Side-chain replacements in a minibinder against TsaE

The target was the tRNA threonylcarbamoyladenosine biosynthesis protein TsaE from Chloroflexota, possibly a single domain of it: MTILNADAVEVISHSPEQTERFGVRMGQLLRSGDLLCLSGELGAGKTVFAAGVARGWGALENATSPTYILAHEYHRADGAQLHHLDCYRLRGPQDAESVGLTERYEAGVALMIEWPENVRPWLPEDGVWAALRPIDEDKRSLRLHAGGVRGAQLLADYRELMRA

The starting design was an 80-residue minibinder: MVEFTELTEDERFKFIKLILKYYPDIDFIIDYSNPGDKDLEPEPVTIGDDEYYVVPVANIDEFLEIIGLDYEEIVKEVLQ

This is the structural model for those sequences.
């Protein structure tokens, strides 16, 4: 499916450092209630981008959470929360329910979701979707598109921030 | 003559890879907003220490001309 009628931007990253910096810029714009979904194969750079997002958002925690936790819950000094979920191992409705996906969304936290395909029926349309594809060992294509009114505004702000 | 917006997502990805084959260090962003607007032009912007081209999708052929590539030759290679 092409995205000709969908709002989108495609960024070429030449290094993991650039990938992280593009994540930092997205994180600076995230607000409570926002949804950011990250797709791509293993090694496509999702975790590098996500680390940038958490840093740009202002997370107080370092990214040192235990490896056995499916969700990282970041806190900011103003009391806002960003929940990073890795849905790689989730297989169906019971698994999405067990991690409290709907409850997190309804609580109004910002959500960043890796492997959103595994939980797609439980996600709203409103948000930004980033698809990461490896071009070579270091280079990535980051294609971002938006759904809904807030997603479209977030992506528009992202375009403007990159021009600044 | 096939427009860039008529290519499939995988064909556009191949197109990007071909640009990077010829110019491995070029920094660019493709803006898919306003896909029918031929009046928008590619423009250079500075992001950090890097200079990027922001390329409106409707005018990717103009971007290729700026960097010295032939759009029809690239599309032909992509569609093989």
């Amino acid at each position: 499916m092409t995205i000709l009628n969908a709002d989108a931007v495609e960024v070429i990253s030449h290094s993991p450092e650039q990938t992280e910096r593009f994540g930092v810029r997205m994180g600076q714009l995230l607000r409570s209630g926002d949804l950011l979904c990250l797709s791509g194969e293993l090694g496509a750079g999702k975790t590098v981008f996500a680390a940038g997002v958490a840093r740009g958002w202002g997370a107080l925690e370092n990214a040192t959470s235990p490896t056995y936790i499916l969700a990282h819950e970041y806190h900011r000094a103003d009391g806002a929360q960003l929940h990073h979920l890795d849905c790689y191992r989730l297989r169906g409705p019971q698994d999405a329910e067990s991690v409290g996906l709907t409850e997190r969304y309804e609580a109004g936290v910002a959500l960043m979701i890796e492997w959103p395909e595994n939980v797609r029926p439980w996600l709203p349309e409103d948000g930004v979707w980033a698809a990461l594809r490896p071009i070579d060992e270091d280079k990535r294509s980051l294609r971002l598109h938006a759904g809904g009114v807030r997603g479209a505004q977030l992506l528009a702000d992202y375009r403007e921030l990159m021009r600044a | 003559m096939v427009e860039f917006t008529e290519l499939t997502e995988d064909e556009r990805f191949k197109f990007i890879k071909l640009i990077l084959k010829y110019y491995p260090d070029i920094d660019f962003i493709i803006d898919y907003s306003n896909p029918g607007d031929k009046d928008l032009e590619p423009e250079p912007v500075t992001i950090g220490d890097d200079e990027y081209y922001v390329v409106p999708v409707a005018n990717i052929d103009e971007f290729l001309e700026i960097i010295g590539l032939d759009y029809e030759e690239i599309v032909k290679e992509v569609l093989q």

In the starting model, the binder's first strand and the loop after it paired with a target strand, making backbone hydrogen bonds to the target's A8, E10 and I12. The binder's first helix lay against target strand and loop residues, including I12, R133 and I135. Its second and third strands met the target helices that carry Q18, F22, M162 and R163.

All the structures and binding effects here, however plausible, were computed rather than measured. Each round compared one replacement in the binder with the best design so far, called the reference.

Round 1 tried D27I in the first strand, and predicted engagement with the target held steady. The aspartate had hydrogen-bonded to the target's H14, whereas isoleucine packed against that histidine. Elsewhere, binder D50 gained a salt bridge to target R25, while binder Y52 lost its contacts with target Q18 and F22. Gains and losses may have cancelled out, and the starting design remained the reference.

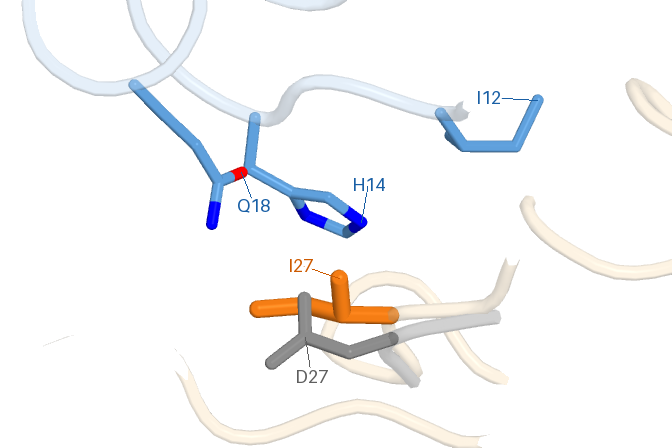
D27I is shown near target I12, H14 and Q18, with the old side chain in gray, the new one in orange and target residues in blue. These views use one predicted model apiece and draw its polar contacts as dashes; the description keeps to bonds found in a majority of the models.

With D31W in place in round 2, the target was predicted to be engaged less well than by the reference. This first-strand aspartate had formed salt bridges with the target's R159 and R163. Tryptophan lay against both arginines and target V9, but its neutral ring probably could not make up for the lost charge pairing. D31 stayed.

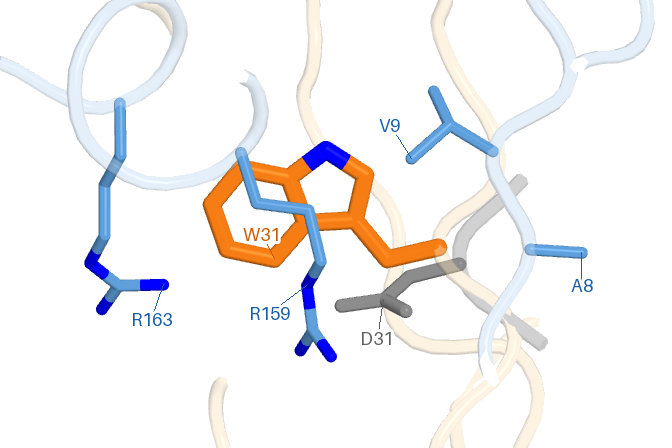
D31W is shown with target A8, V9, R159 and R163.

In round 3, the F28Y variant's computed affinity declined relative to the reference. Phenylalanine, in the first strand, had both packed against target I12 and shared a backbone hydrogen bond with it. Tyrosine kept the packing but lost the bond, and binder Y32 lost contact with target V9. Accommodating the extra hydroxyl may have disturbed the strand pairing. The replacement was dropped.

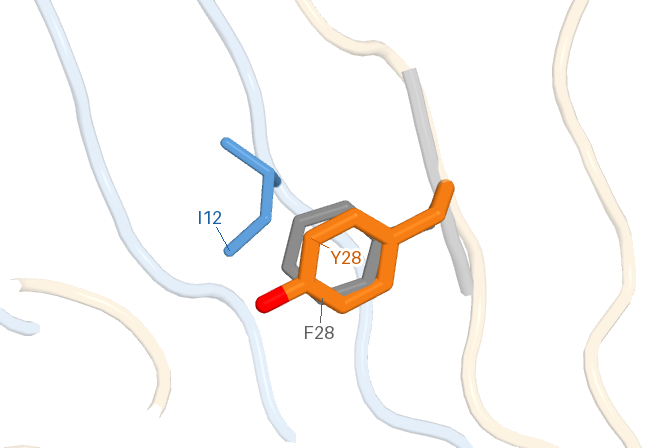
F28Y is shown beside target I12.

Round 4 made the loop replacement P35A, and modelled engagement stayed about the same. Proline had only grazed the target's L4, and alanine made no lasting contact, so there seemed to be little to lose. The reference kept its proline.

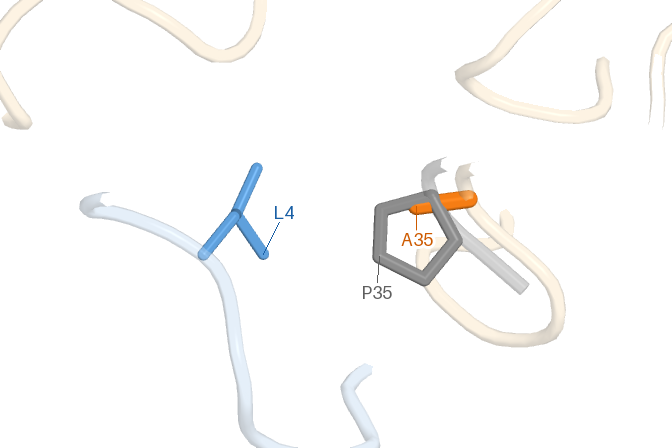
P35A is shown with target L4.

With G48D in round 5, the binder was predicted to engage the target better than the reference did. Glycine, in the loop between the second and third strands, had scarcely reached the target's R25. Aspartate formed salt bridges with target R21 and R25 and also packed against R21, while binder K17 picked up a contact with target I135. Placing a negative charge beside these helix arginines probably accounted for the gain. This variant became the reference.

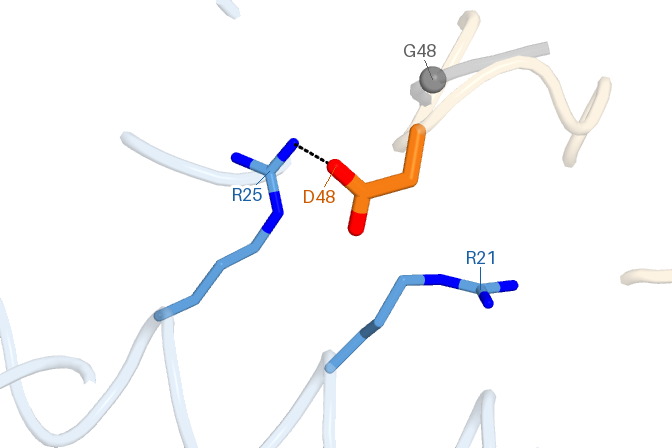
G48D is shown with target R21 and R25.

In round 6, the T8S variant's computed affinity was on par with the reference. The loop threonine had brushed the target's T2, and serine, a methyl group smaller, had no stable partner. The position appeared peripheral, and T8 was retained.

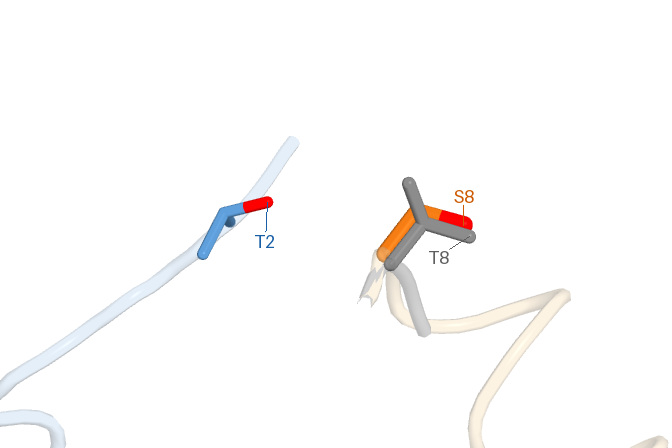
T8S is shown near target T2.

Round 7 tested I29V in the first strand, and predicted engagement remained steady. Isoleucine had rested against target V11 and M162, but the shorter valine reached only V11. Other contacts shifted in both directions, with binder I47 meeting target A164 and binder S33 losing a backbone hydrogen bond to target A6. The reach to M162 seemed dispensable, though the reference kept I29.

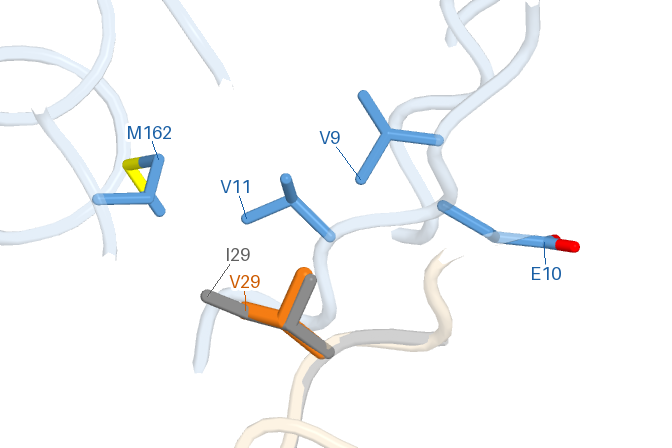
I29V is shown with target V9, E10, V11 and M162.

With D31F in round 8, modelled engagement was worse than for the reference. Like tryptophan, phenylalanine traded the salt bridges to target R159 and R163 for packing against those arginines and target V9. A new salt bridge from binder D37 to target R159 did not rescue it. Both aromatic variants suggested that this positively charged patch preferred an acidic partner at position 31, and the aspartate stayed.

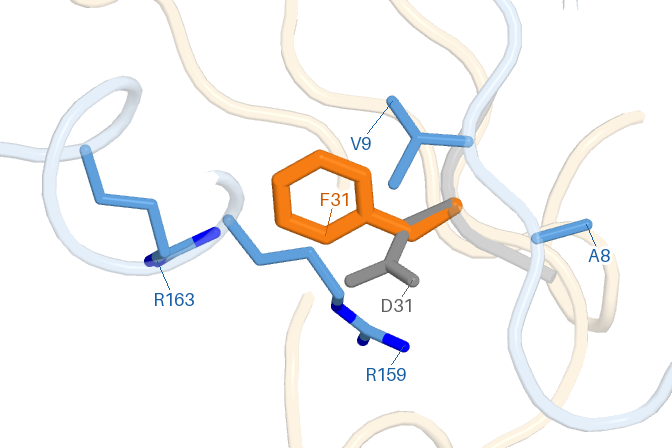
D31F is shown with target A8, V9, R159 and R163.

In round 9, Y52W improved computed affinity over the reference. The third-strand tyrosine had hydrogen-bonded to target Q18 and leaned on target F22. Tryptophan gave up the hydrogen bond and spread across target V11, Q18 and F22. Its broader ring plausibly filled the space between the target's strand and helix more fully, outweighing losses elsewhere such as the contact of binder I16 with target E10. Y52W was carried forward alongside G48D.

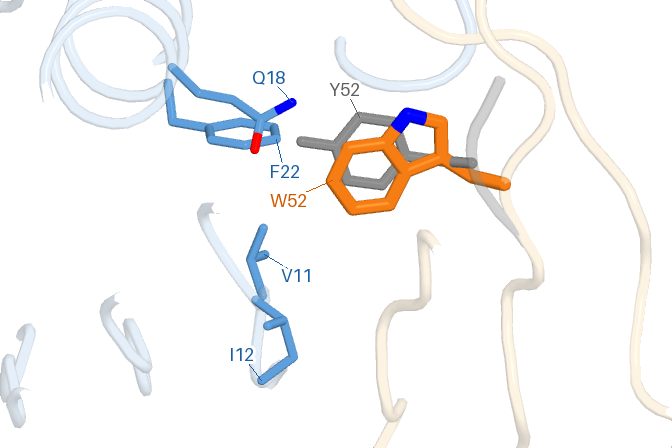
Y52W is shown with target V11, I12, Q18 and F22.

Round 10 introduced A58G, and predicted engagement was essentially unchanged. Neither residue made a persistent target contact from this loop, and any flexibility added by glycine had no evident effect. A58 remained.

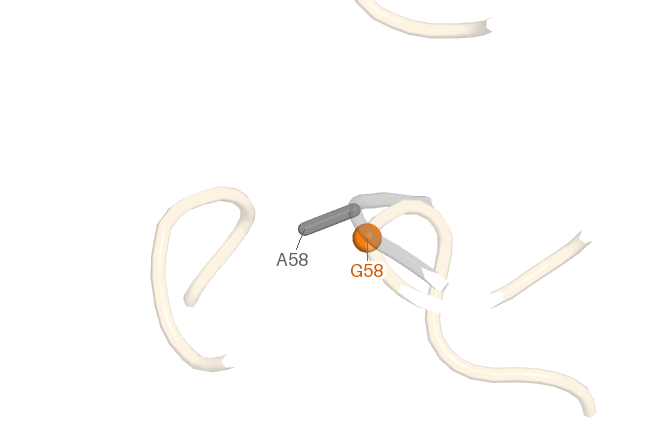
A58G is shown with no target residue close enough to be drawn.

With D25N in round 11, the target was expected to be engaged about as well as by the reference. Aspartate and asparagine each only skimmed the target's H14 from a binder loop. Unlike D31, this aspartate had no salt bridge with the target to lose, which may be why its charge mattered little. The reference stood.

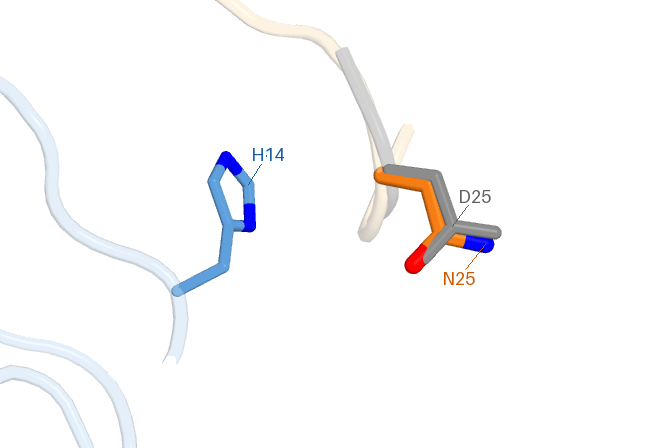
D25N is shown beside target H14.

In round 12, the T46I variant's computed affinity roughly matched the reference. The second-strand threonine had made glancing contact with target M162 and R163, and isoleucine added only an equally faint touch on target A164. The more hydrophobic side chain apparently found little to bury itself against, and it was not kept.

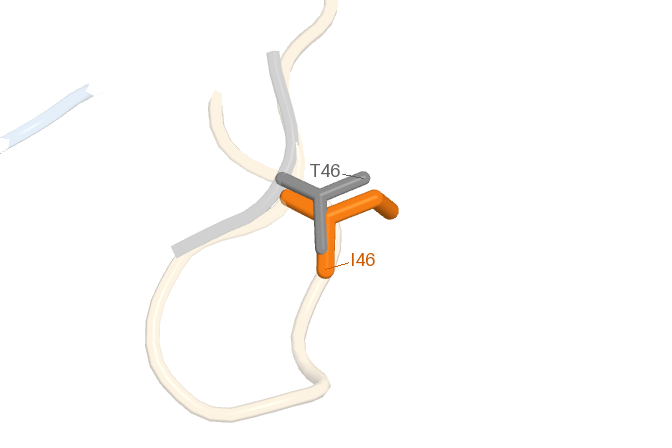
T46I is shown without target residues, as none was near enough to be drawn.

Round 13 tried V54I in the third strand, and predicted engagement strengthened. In the reference, valine had only just reached the target's R163. Isoleucine packed against it, and binder I47 gained contact with target F22. Arginine has a hydrocarbon stem as well as a charged tip, so one extra carbon may have been enough to close a gap against it. V54I joined the reference.

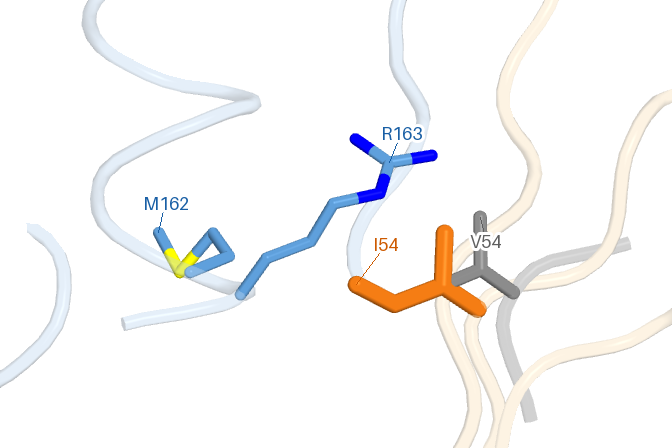
V54I is shown with target M162 and R163.

With D27L in round 14, the target was predicted to be engaged better than by the reference. Leucine exchanged the hydrogen bond to target H14 for packing against it, while binder W52 lost contact with target V11. Isoleucine had made the same exchange at H14 in round 1 without a gain, so these contacts alone did not explain the result. Leucine branches farther from the backbone and may have fitted better, but the reference had also changed between the two tests. D27L was carried forward.

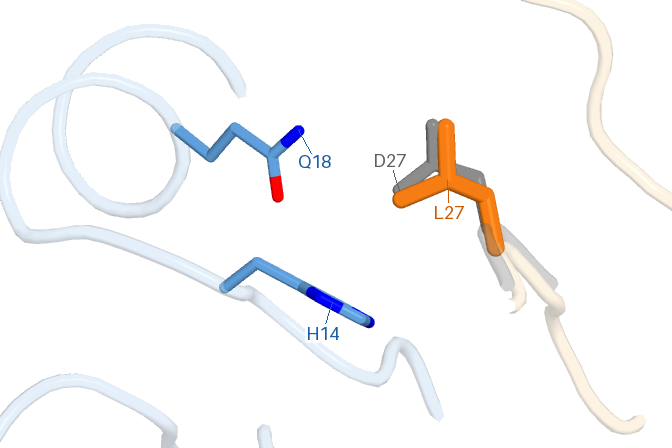
D27L is shown with target H14 and Q18.

In round 15, Y32V lowered computed affinity relative to the reference. From the loop after the first strand, tyrosine had lain across target L4, A6, A8, V9 and E10 and hydrogen-bonded to E10. Valine preserved the backbone hydrogen bond to target A8 but packed only against L4 and A8, and binder I29 lost contact with target M162. The small side chain probably could replace neither the ring's coverage nor its polar contact. Y32 stayed.

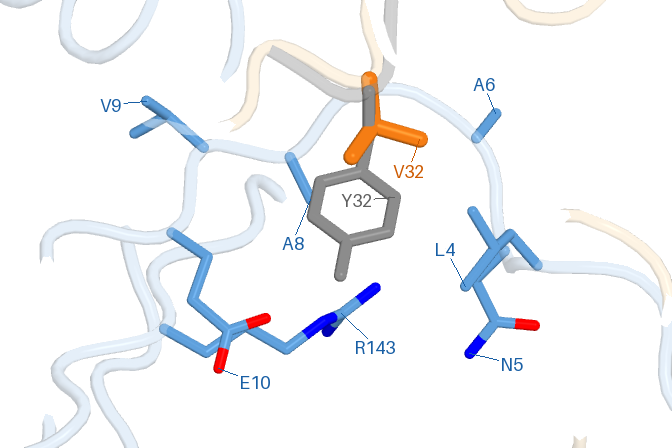
Y32V is shown with target L4, N5, A6, A8, V9, E10 and R143.

The best design overall combined D27L, G48D, Y52W and V54I. Its interface was modelled with confidence, and it was predicted to bind far better than the start: MVEFTELTEDERFKFIKLILKYYPDILFIIDYSNPGDKDLEPEPVTIDDDEWYIVPVANIDEFLEIIGLDYEEIVKEVLQ

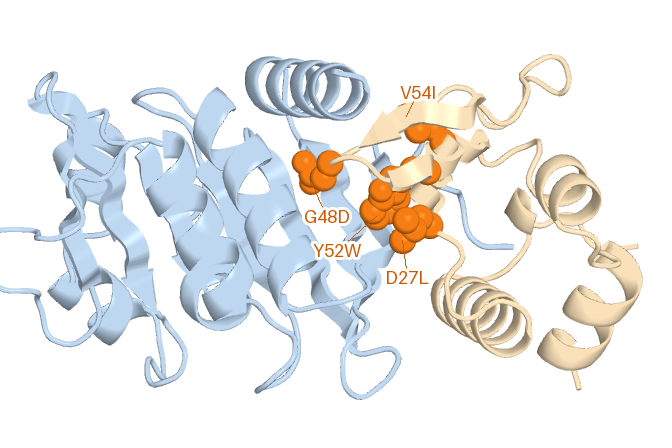
The final complex is shown with the target in pale blue, the binder in pale orange and the side chains that differ from the start as orange spheres.

Against this target, the predictions favored a binder that kept the backbone pairing of its F28, I30 and Y32 with target I12, E10 and A8, using phenylalanine at position 28 and a broad, hydrogen-bonding tyrosine at 32. They favored acidic side chains facing the target's helix arginines, with binder D31 beside R159 and binder D48 beside R25. They also favored well-fitted hydrophobic side chains: leucine at 27 against target H14, tryptophan at 52 against target Q18 and F22, and isoleucine at 54 against target R163. The binder's first helix contributed further contacts through D10, F13, I16 and L20, although those positions were not varied.

The predictions disfavored an aromatic ring in place of the charge at binder position 31, an added hydroxyl at 28, and shrinking 32 to valine. Replacements at the fringe of the interface or beyond it, at binder positions 8, 25, 35, 46 and 58, left predicted binding about where it had been.